The target is the exodeoxyribonuclease VII small subunit from Mesoplasma, possibly a single domain of it.

Target sequence: MENKDKSFDELMNETNQYINKLNSNDITMDEAMKLFELGVKNLNEAKAKLSENKAKIQKVLEDNKLEDFN

Starting antibody Fv, numbered sequentially along each chain: VH: QVQLVQSGAEVKKPGASVKVSCKASGYNFPSSFLNWVRQAPGQGLEWMGWIVPLFGFTNYAQKVQGRVTMTADTSTSTAYMDLRSLRSDDTAVYYCARPGTEGDSEALFGLDVWGQGTTVTVSS VL: DIVMTQTPLSLSVTPGQPASISCKSSQSLVFTEDISLLYWYLQKPGQPPQLLIYEASNRFSGVPDRFSGSGSGTDFTLKISRVEAEDVGIYYCMQGLQAATTFGQGTKVEIK

Folding the sequences together gives this model.
């Protein structure tokens, strides 16, 4: 098993590949269910990385007494 | 108990749109495939596409590609099929149906639960 | 697309007599060694289709034992050993191998 933590971009690229395969006219039901599960896993991991990045940005703003630009 | 309950009958004119709903209960709706199948009067069953409600993954039959949008609201466990630019040959009963999966049905990949059907009539 | 072809398209049966319906697929429906993803449905008048047979030969829960399915690969048969009045309707075969599922044309079964 790989110990590599995938980046947000790698997760999104893999998810797009799964979605492309899901759109195939000949995809089997077994393959479609497996690809859906992989896509959900990748999207959940990507959401977690997005939340972590928001927290890091907020900490930098607070530590430097800066205002949120949004 | 697994159930699929659909919205009521619709009468539309050519060129209009129709949106049919399918409310699910008794199973893991967000993570399950949901199929739409239609049947014109006196005709056989025609698959239109599927959606997986979580994240909204879809696949549409080529015959209706470009005119159909399938969506879902996981908070209400309700799926929707929106068919646009209606023609008289879109007159049909529209069904939602779900495939069986390991652990929830003995009939793996079979459409084991069907909605009651929604009649859509397109006439001038 | 996997094309499903049923014969006959119409069947008129004397009550208590057997009926047989053939379904052929344009490509093999084998999922694993002994499992073909072929399903039979009955659509009674005014009702949605209901599942009768799954994986070619297994009766779905609550289906009477007068219904039986057989076949594998591309050739399948549904048999009704003694047709009853409640068996009237249209019978469909369906392939569940591809996510883009397809149905046979249907076989209308009527009582003589």
């Amino acid at each position: 098993m790989e110990n590599k933590d995938k980046s947000f971009d790698e997760l999104m690229n893999e998810t797009n590949q799964y979605i492309n395969k899901l759109n195939s006219n000949d995809i089997t039901m077994d393959e479609a269910m497996k690809l859906f599960e992989l896509g959900v896993k990748n999207l959940n991991e990507a959401k977690a990385k997005l939340s972590e990045n928001k927290a890091k940005i907020q900490k930098v703003l607070e530590d430097n007494k800066l205002e949120d630009f949004n | 108990q697994v159930q699929l309950v659909q919205s009521g009958a619709e009468v539309k004119k050519p060129g209009a749109s129709v949106k049919v709903s399918c409310k699910a209960s008794g199973y893991n709706f967000p993570s399950s495939f949901l199929n739409w199948v239609r049947q014109a009067p006196g005709q056989g069953l025609e698959w239109m596409g599927w959606i997986v409600p979580l994240f909204g993954f879809t696949n549409y039959a080529q015959k209706v590609q470009g005119r159909v949008t399938m969506t879902a609201d996981t908070s209400t466990s309700t799926a929707y099929m929106d068919l646009r630019s209606l023609r008289s040959d879109d007159t049909a009963v529209y069904y939602c149906a779900r495939p069986g999966t390991e652990g929830d049905s003995e009939a793996l990949f079979g459409l084991d639960v069907w909605g009651q059907g929604t009649t859509v009539t397109v006439s001038s | 697309d996997i094309v499903m072809t049923q014969t006959p398209l119409s069947l008129s049966v004397t009550p208590g007599q057997p009926a047989s319906i053939s379904c052929k697929s344009s490509q093999s429906l084998v999922f694993t060694e002994d499992i073909s993803l072929l399903y039979w449905y009955l659509q009674k008048p005014g009702q949605p289709p209901q599942l009768l047979i799954y994986e070619a030969s297994n009766r779905f829960s609550g289906v009477p034992d007068r219904f039986s399915g057989s076949g594998s690969g591309t050739d399948f048969t549904l048999k009704i050993s003694r047709v009853e009045a409640e068996d009237v309707g249209i019978y469909y075969c369906m392939q569940g191998l591809q996510a883009a599922t397809t149905f046979g044309q249907g076989t209308k079964v009527e009582i003589k």

All structures and binding effects here are computed predictions, not measurements.

## Trial 1: Heavy 52, 55 and 57

Can I order heavy Val52 to Phe, Phe55 to Ser and Phe57 to Tyr without worrying about losing binding? No, predicted binding drops sharply. In the starting design, our incumbent, these CDR-H2 residues cover a largely hydrophobic patch that includes target Ile19, Leu22, Phe36, Val40 and Leu43. The variant has no reliable pose, and the mutations' effects cannot be separated.

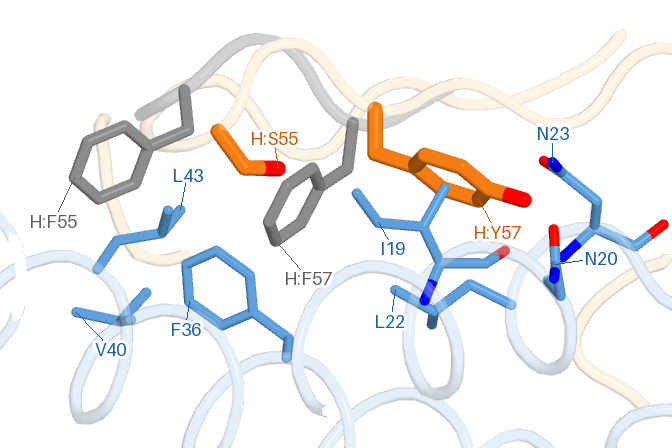
Heavy Phe55 to Ser and Phe57 to Tyr, overlaid on the incumbent's pose near target Leu22, Phe36 and Leu43, with old side chains gray, new ones orange and target residues blue. Only one of the repeated predictions is pictured each time, with dashes for its possible hydrogen bonds; the text follows the consensus of the predictions, so the two can differ.

## Trial 2: Heavy 55, 99 and 109

What follows from heavy Phe55 to Leu, Pro99 to Met and Phe109 to Asp? Decline, and a large one is predicted. Phe55 normally lies against target Val40, Leu43 and Lys47. In CDR-H3, Pro99 grazes target Met29 and Met33, while Phe109 covers both and Asp30. The new pose is uncertain, but an acid may sit poorly among methionines and another acid.

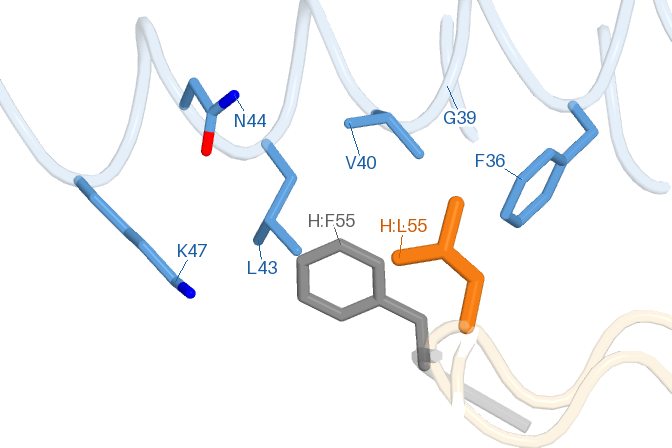
Heavy Phe55 to Leu beside target Val40, Leu43 and Lys47.

## Trial 3: Light 97 and 99

Do light Leu97 to Gln and Ala99 to Val undermine what the incumbent does well? Yes, severely, by prediction. These CDR-L3 residues form backbone-to-backbone hydrogen bonds with target Met29 and Ile27, respectively. New side chains might disturb that close fit, though no dependable pose emerges to show it.

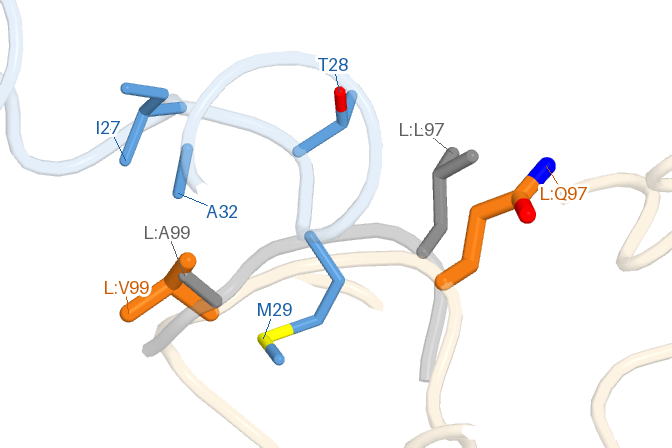
Light Leu97 to Gln and Ala99 to Val near target Ile27 and Met29.

## Trial 4: Heavy 57

Can I safely order heavy Phe57 to Tyr alone? No, binding likely drops. Phe57 nestles among target Ile19, Leu22, Phe36 and Leu43. Tyrosine adds only a hydroxyl, yet the model can no longer place the antibody with confidence. A polar group is probably costly in such oily surroundings.

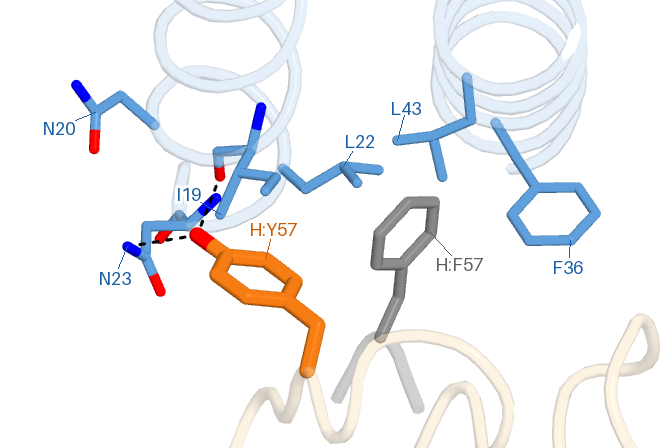
Heavy Phe57 to Tyr among target Ile19, Leu22, Phe36 and Leu43.

## Trial 5: Heavy 54

What verdict describes the predicted effect of heavy Leu54 to Glu? Negligible. Glutamate touches target Val40 as leucine did, although heavy Asn59 loses contact with target Asn23. This CDR-H2 position seems to tolerate charge, but the incumbent stays.

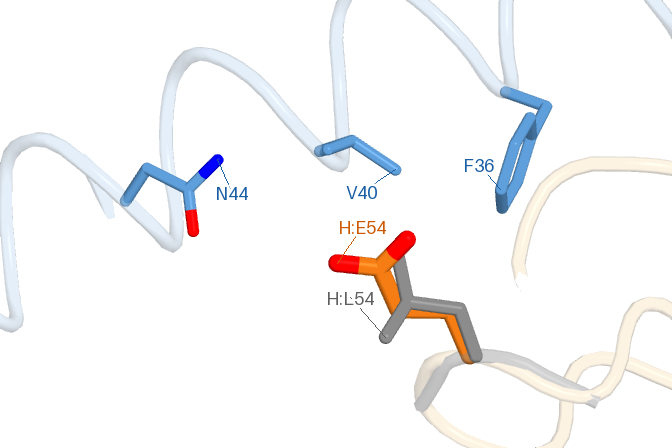
Heavy Leu54 to Glu beside target Phe36 and Val40.

## Trial 6: Heavy 109 and light 97

Do heavy Phe109 to Leu and light Leu97 to Met undermine the incumbent's strengths? Yes, predicted binding falls steeply. Both original residues meet target Met29, one through packing and the other through its backbone. The replacements remain hydrophobic but give no trustworthy pose, suggesting that shape matters here too.

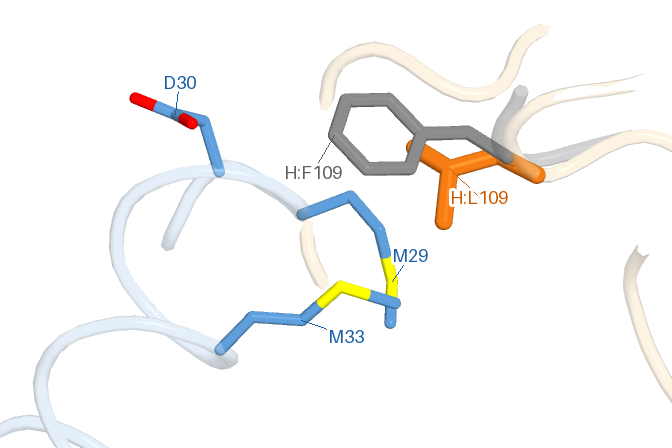
Heavy Phe109 to Leu, overlaid on the incumbent's pose beside target Met29, Asp30 and Met33.

## Trial 7: Heavy 31 and 57, light 100

Can I order heavy Ser31 to His, heavy Phe57 to Leu and light Ala100 to Thr without risking binding? Yes, it should hold about steady. Leu57 keeps only target Ile19 from the ring's old partners. However, His31 in CDR-H1 reaches target Val40 as well as Phe36, and light Thr100 hydrogen-bonds to the backbone of target Asn25, which alanine only brushed. Gains may offset losses, and the incumbent stays.

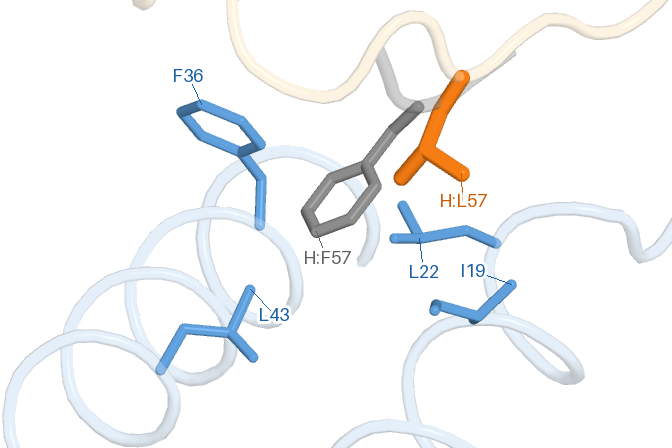
Heavy Phe57 to Leu with target Ile19, Leu22, Phe36 and Leu43.

## Trial 8: Heavy 31

What does heavy Ser31 to Asn do to predicted binding? Little. Either small polar residue rests against target Phe36, while heavy Phe57 loses touch with target Leu43. With no new interaction, the incumbent holds.

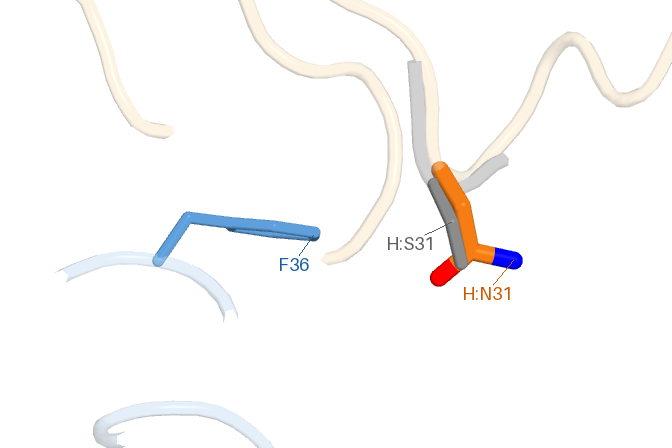
Heavy Ser31 to Asn beside target Phe36.

## Trial 9: Heavy 31 and 52, light 98

Do heavy Ser31 to Asn, heavy Val52 to Gly and light Gln98 to Lys undermine the incumbent? No, they are predicted to build on it, and all three carry forward. Light Lys98 keeps glutamine's contact with target Asp26 and adds a hydrogen bond to its backbone; a positive charge may also suit that acidic neighbor. Heavy positions 31 and 52 ease off target Phe36, while heavy Phe55 gains target Asn44. Asn31 did little alone, so the other mutations probably matter, but neither is isolated.

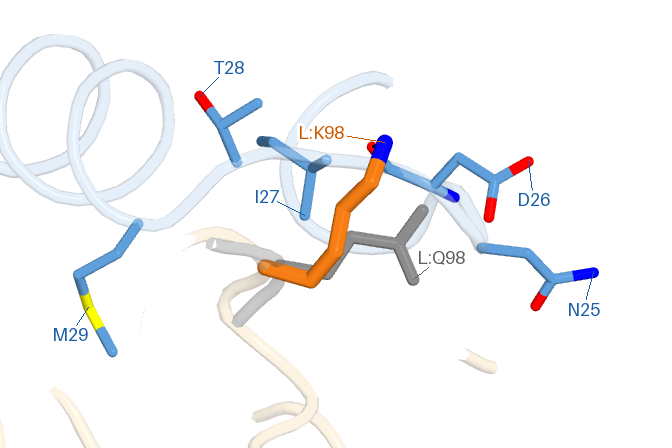
Light Gln98 to Lys beside target Asn25, Asp26 and Ile27.

## Trial 10: Heavy 99 and light 101

Can I order heavy Pro99 to Leu and light Thr101 to Val without fear of losing binding? Yes, binding should improve, and the pair joins the incumbent. Pro99 had settled against target Met33, whereas leucine meets Met29. Light Val101 also grazes Met29, where threonine had no lasting target contact, and heavy Trp50 shifts from target Leu22 to Ala32. A more hydrophobic enclosure for Met29 may explain the joint gain.

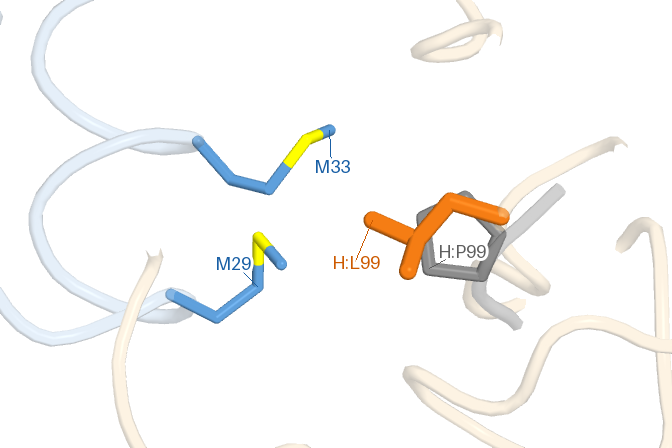
Heavy Pro99 to Leu beside target Met29 and Met33.

## Trial 11: Heavy 55 and 109

Which word sums up heavy Phe55 to Pro with Phe109 to Tyr? Decline, predicted to be steep. Pro55 retains target Leu43 but gives up Val40, Asn44 and Lys47. Tyr109 loses target Met29 and Asp30 and finds no steady partner. Two separate patches lose aromatic cover, and either could be responsible.

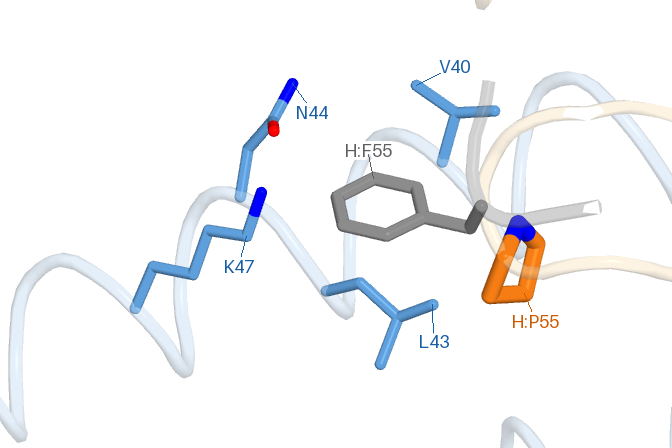
Heavy Phe55 to Pro with target Val40, Leu43, Asn44 and Lys47.

## Trial 12: Heavy 109

Does heavy Phe109 to Leu alone undermine the incumbent? Yes, predicted binding weakens. The ring pressed against target Met29 and Asp30, whereas leucine only skims them and Met33. Heavy Trp50 and Leu99 pick up methionine contacts, apparently too little to replace phenylalanine's broad, flat face.

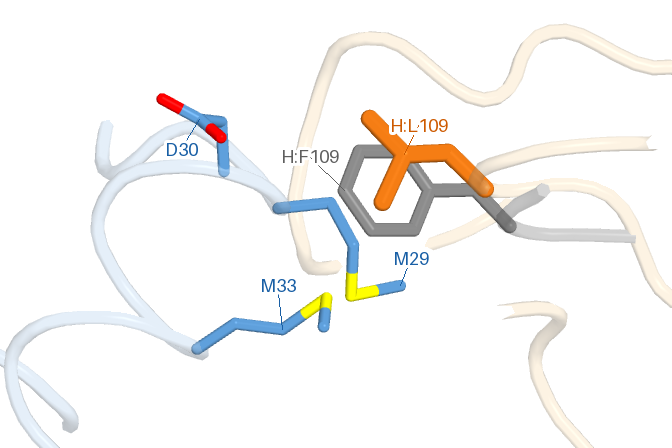
Heavy Phe109 to Leu near target Met29, Asp30 and Met33.

## Trial 13: Heavy 33, 55 and 59

Can I order heavy Phe33 to Val, Phe55 to Trp and Asn59 to Lys with binding intact? No, it likely drops. Val33 keeps target Met33 and Phe36 but loses Met29 and Ala32. Trp55 trades target Asn44 and Lys47 for Thr15 and Gly39, and Lys59 bonds to the backbone of target Ser24 as well as Leu22. Losing the central ring at 33 is a plausible cause, though untested alone.

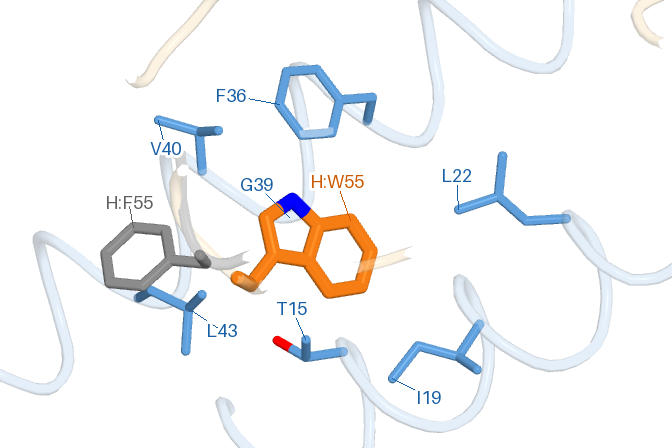
Heavy Phe55 to Trp among target Thr15, Gly39, Val40 and Leu43.

## Trial 14: Heavy 54

What does heavy Leu54 to Glu bring to the present incumbent? Improvement, by prediction, so it carries forward. Leucine touched only target Val40, while glutamate also reaches Phe36, with no salt bridge seen. The same mutation changed little in trial 5, so its value seems to depend on the intervening mutations, perhaps the room left by heavy Gly52.

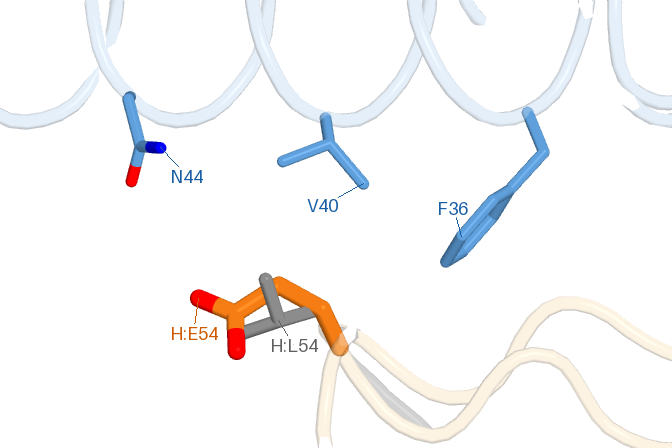
Heavy Leu54 to Glu with target Phe36, Val40 and Asn44.

## Trial 15: Heavy 99 and light 99

Do heavy Leu99 to His and light Ala99 to Asn undermine the incumbent? No, they are predicted to keep pace, without replacing it. Heavy His99 touches target Met33 as well as Met29. Light Asn99 keeps the backbone bond to target Ile27 and gives up Met29, while bonding to the backbones of target Leu22 and Ser24. Heavy Asn59 loses its own bond to target Leu22, so this may be largely an exchange.

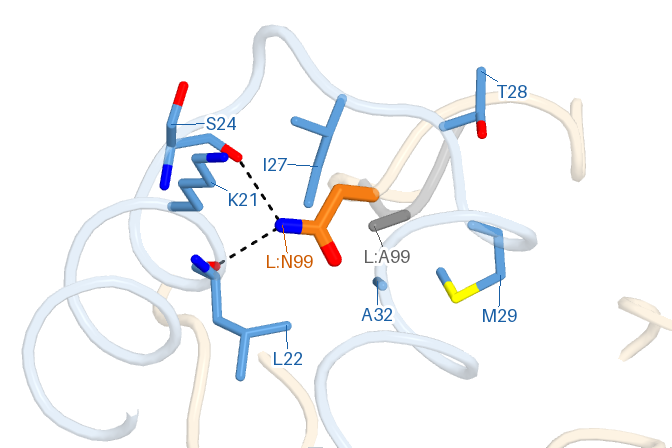
Light Ala99 to Asn near target Leu22, Ser24, Ile27 and Met29.

## The resulting design and what this target wants

The best design comes from trial 14 and is predicted to bind far better than the start, with a confidently modelled interface. It carries heavy Asn31, Gly52, Glu54 and Leu99, and light Lys98 and Val101.

Final sequence: VH: QVQLVQSGAEVKKPGASVKVSCKASGYNFPNSFLNWVRQAPGQGLEWMGWIGPEFGFTNYAQKVQGRVTMTADTSTSTAYMDLRSLRSDDTAVYYCARLGTEGDSEALFGLDVWGQGTTVTVSS VL: DIVMTQTPLSLSVTPGQPASISCKSSQSLVFTEDISLLYWYLQKPGQPPQLLIYEASNRFSGVPDRFSGSGSGTDFTLKISRVEAEDVGIYYCMQGLKAAVTFGQGTKVEIK

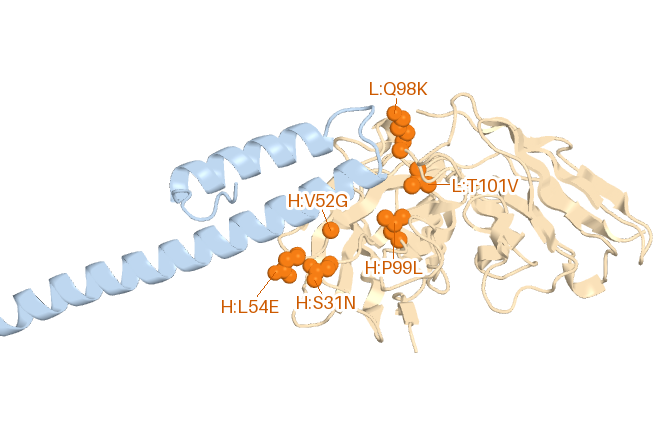
The whole final complex, with the target pale blue, the antibody pale orange and side chains that differ from the start as orange spheres.

The predictions favor broad, nonpolar rings against the target's helices. Heavy Phe33 spans target Met29 to Phe36, heavy Phe55 covers target Val40 to Lys47, heavy Phe57 sits among target Ile19, Leu22, Phe36 and Leu43, and heavy Phe109 meets target Met29 and Asp30. Single mutations argue against a hydroxyl at 57 and the smaller leucine at 109. Replacing Phe33 or Phe55 also fares poorly, though only combinations were tried.

Along the target's loop, the predictions favor backbone hydrogen bonds, from light Leu97, Lys98 and Ala99 to target Met29, Asp26 and Ile27, respectively. Both variants replacing light Leu97 do badly, each alongside another mutation. Hydrophobic heavy Leu99 and light Val101 help as a pair beside target Met29, although heavy 99 also accepts histidine in combination. Heavy 31 tolerates polar side chains, and heavy 54 favors glutamate in the later design, which has glycine at heavy 52.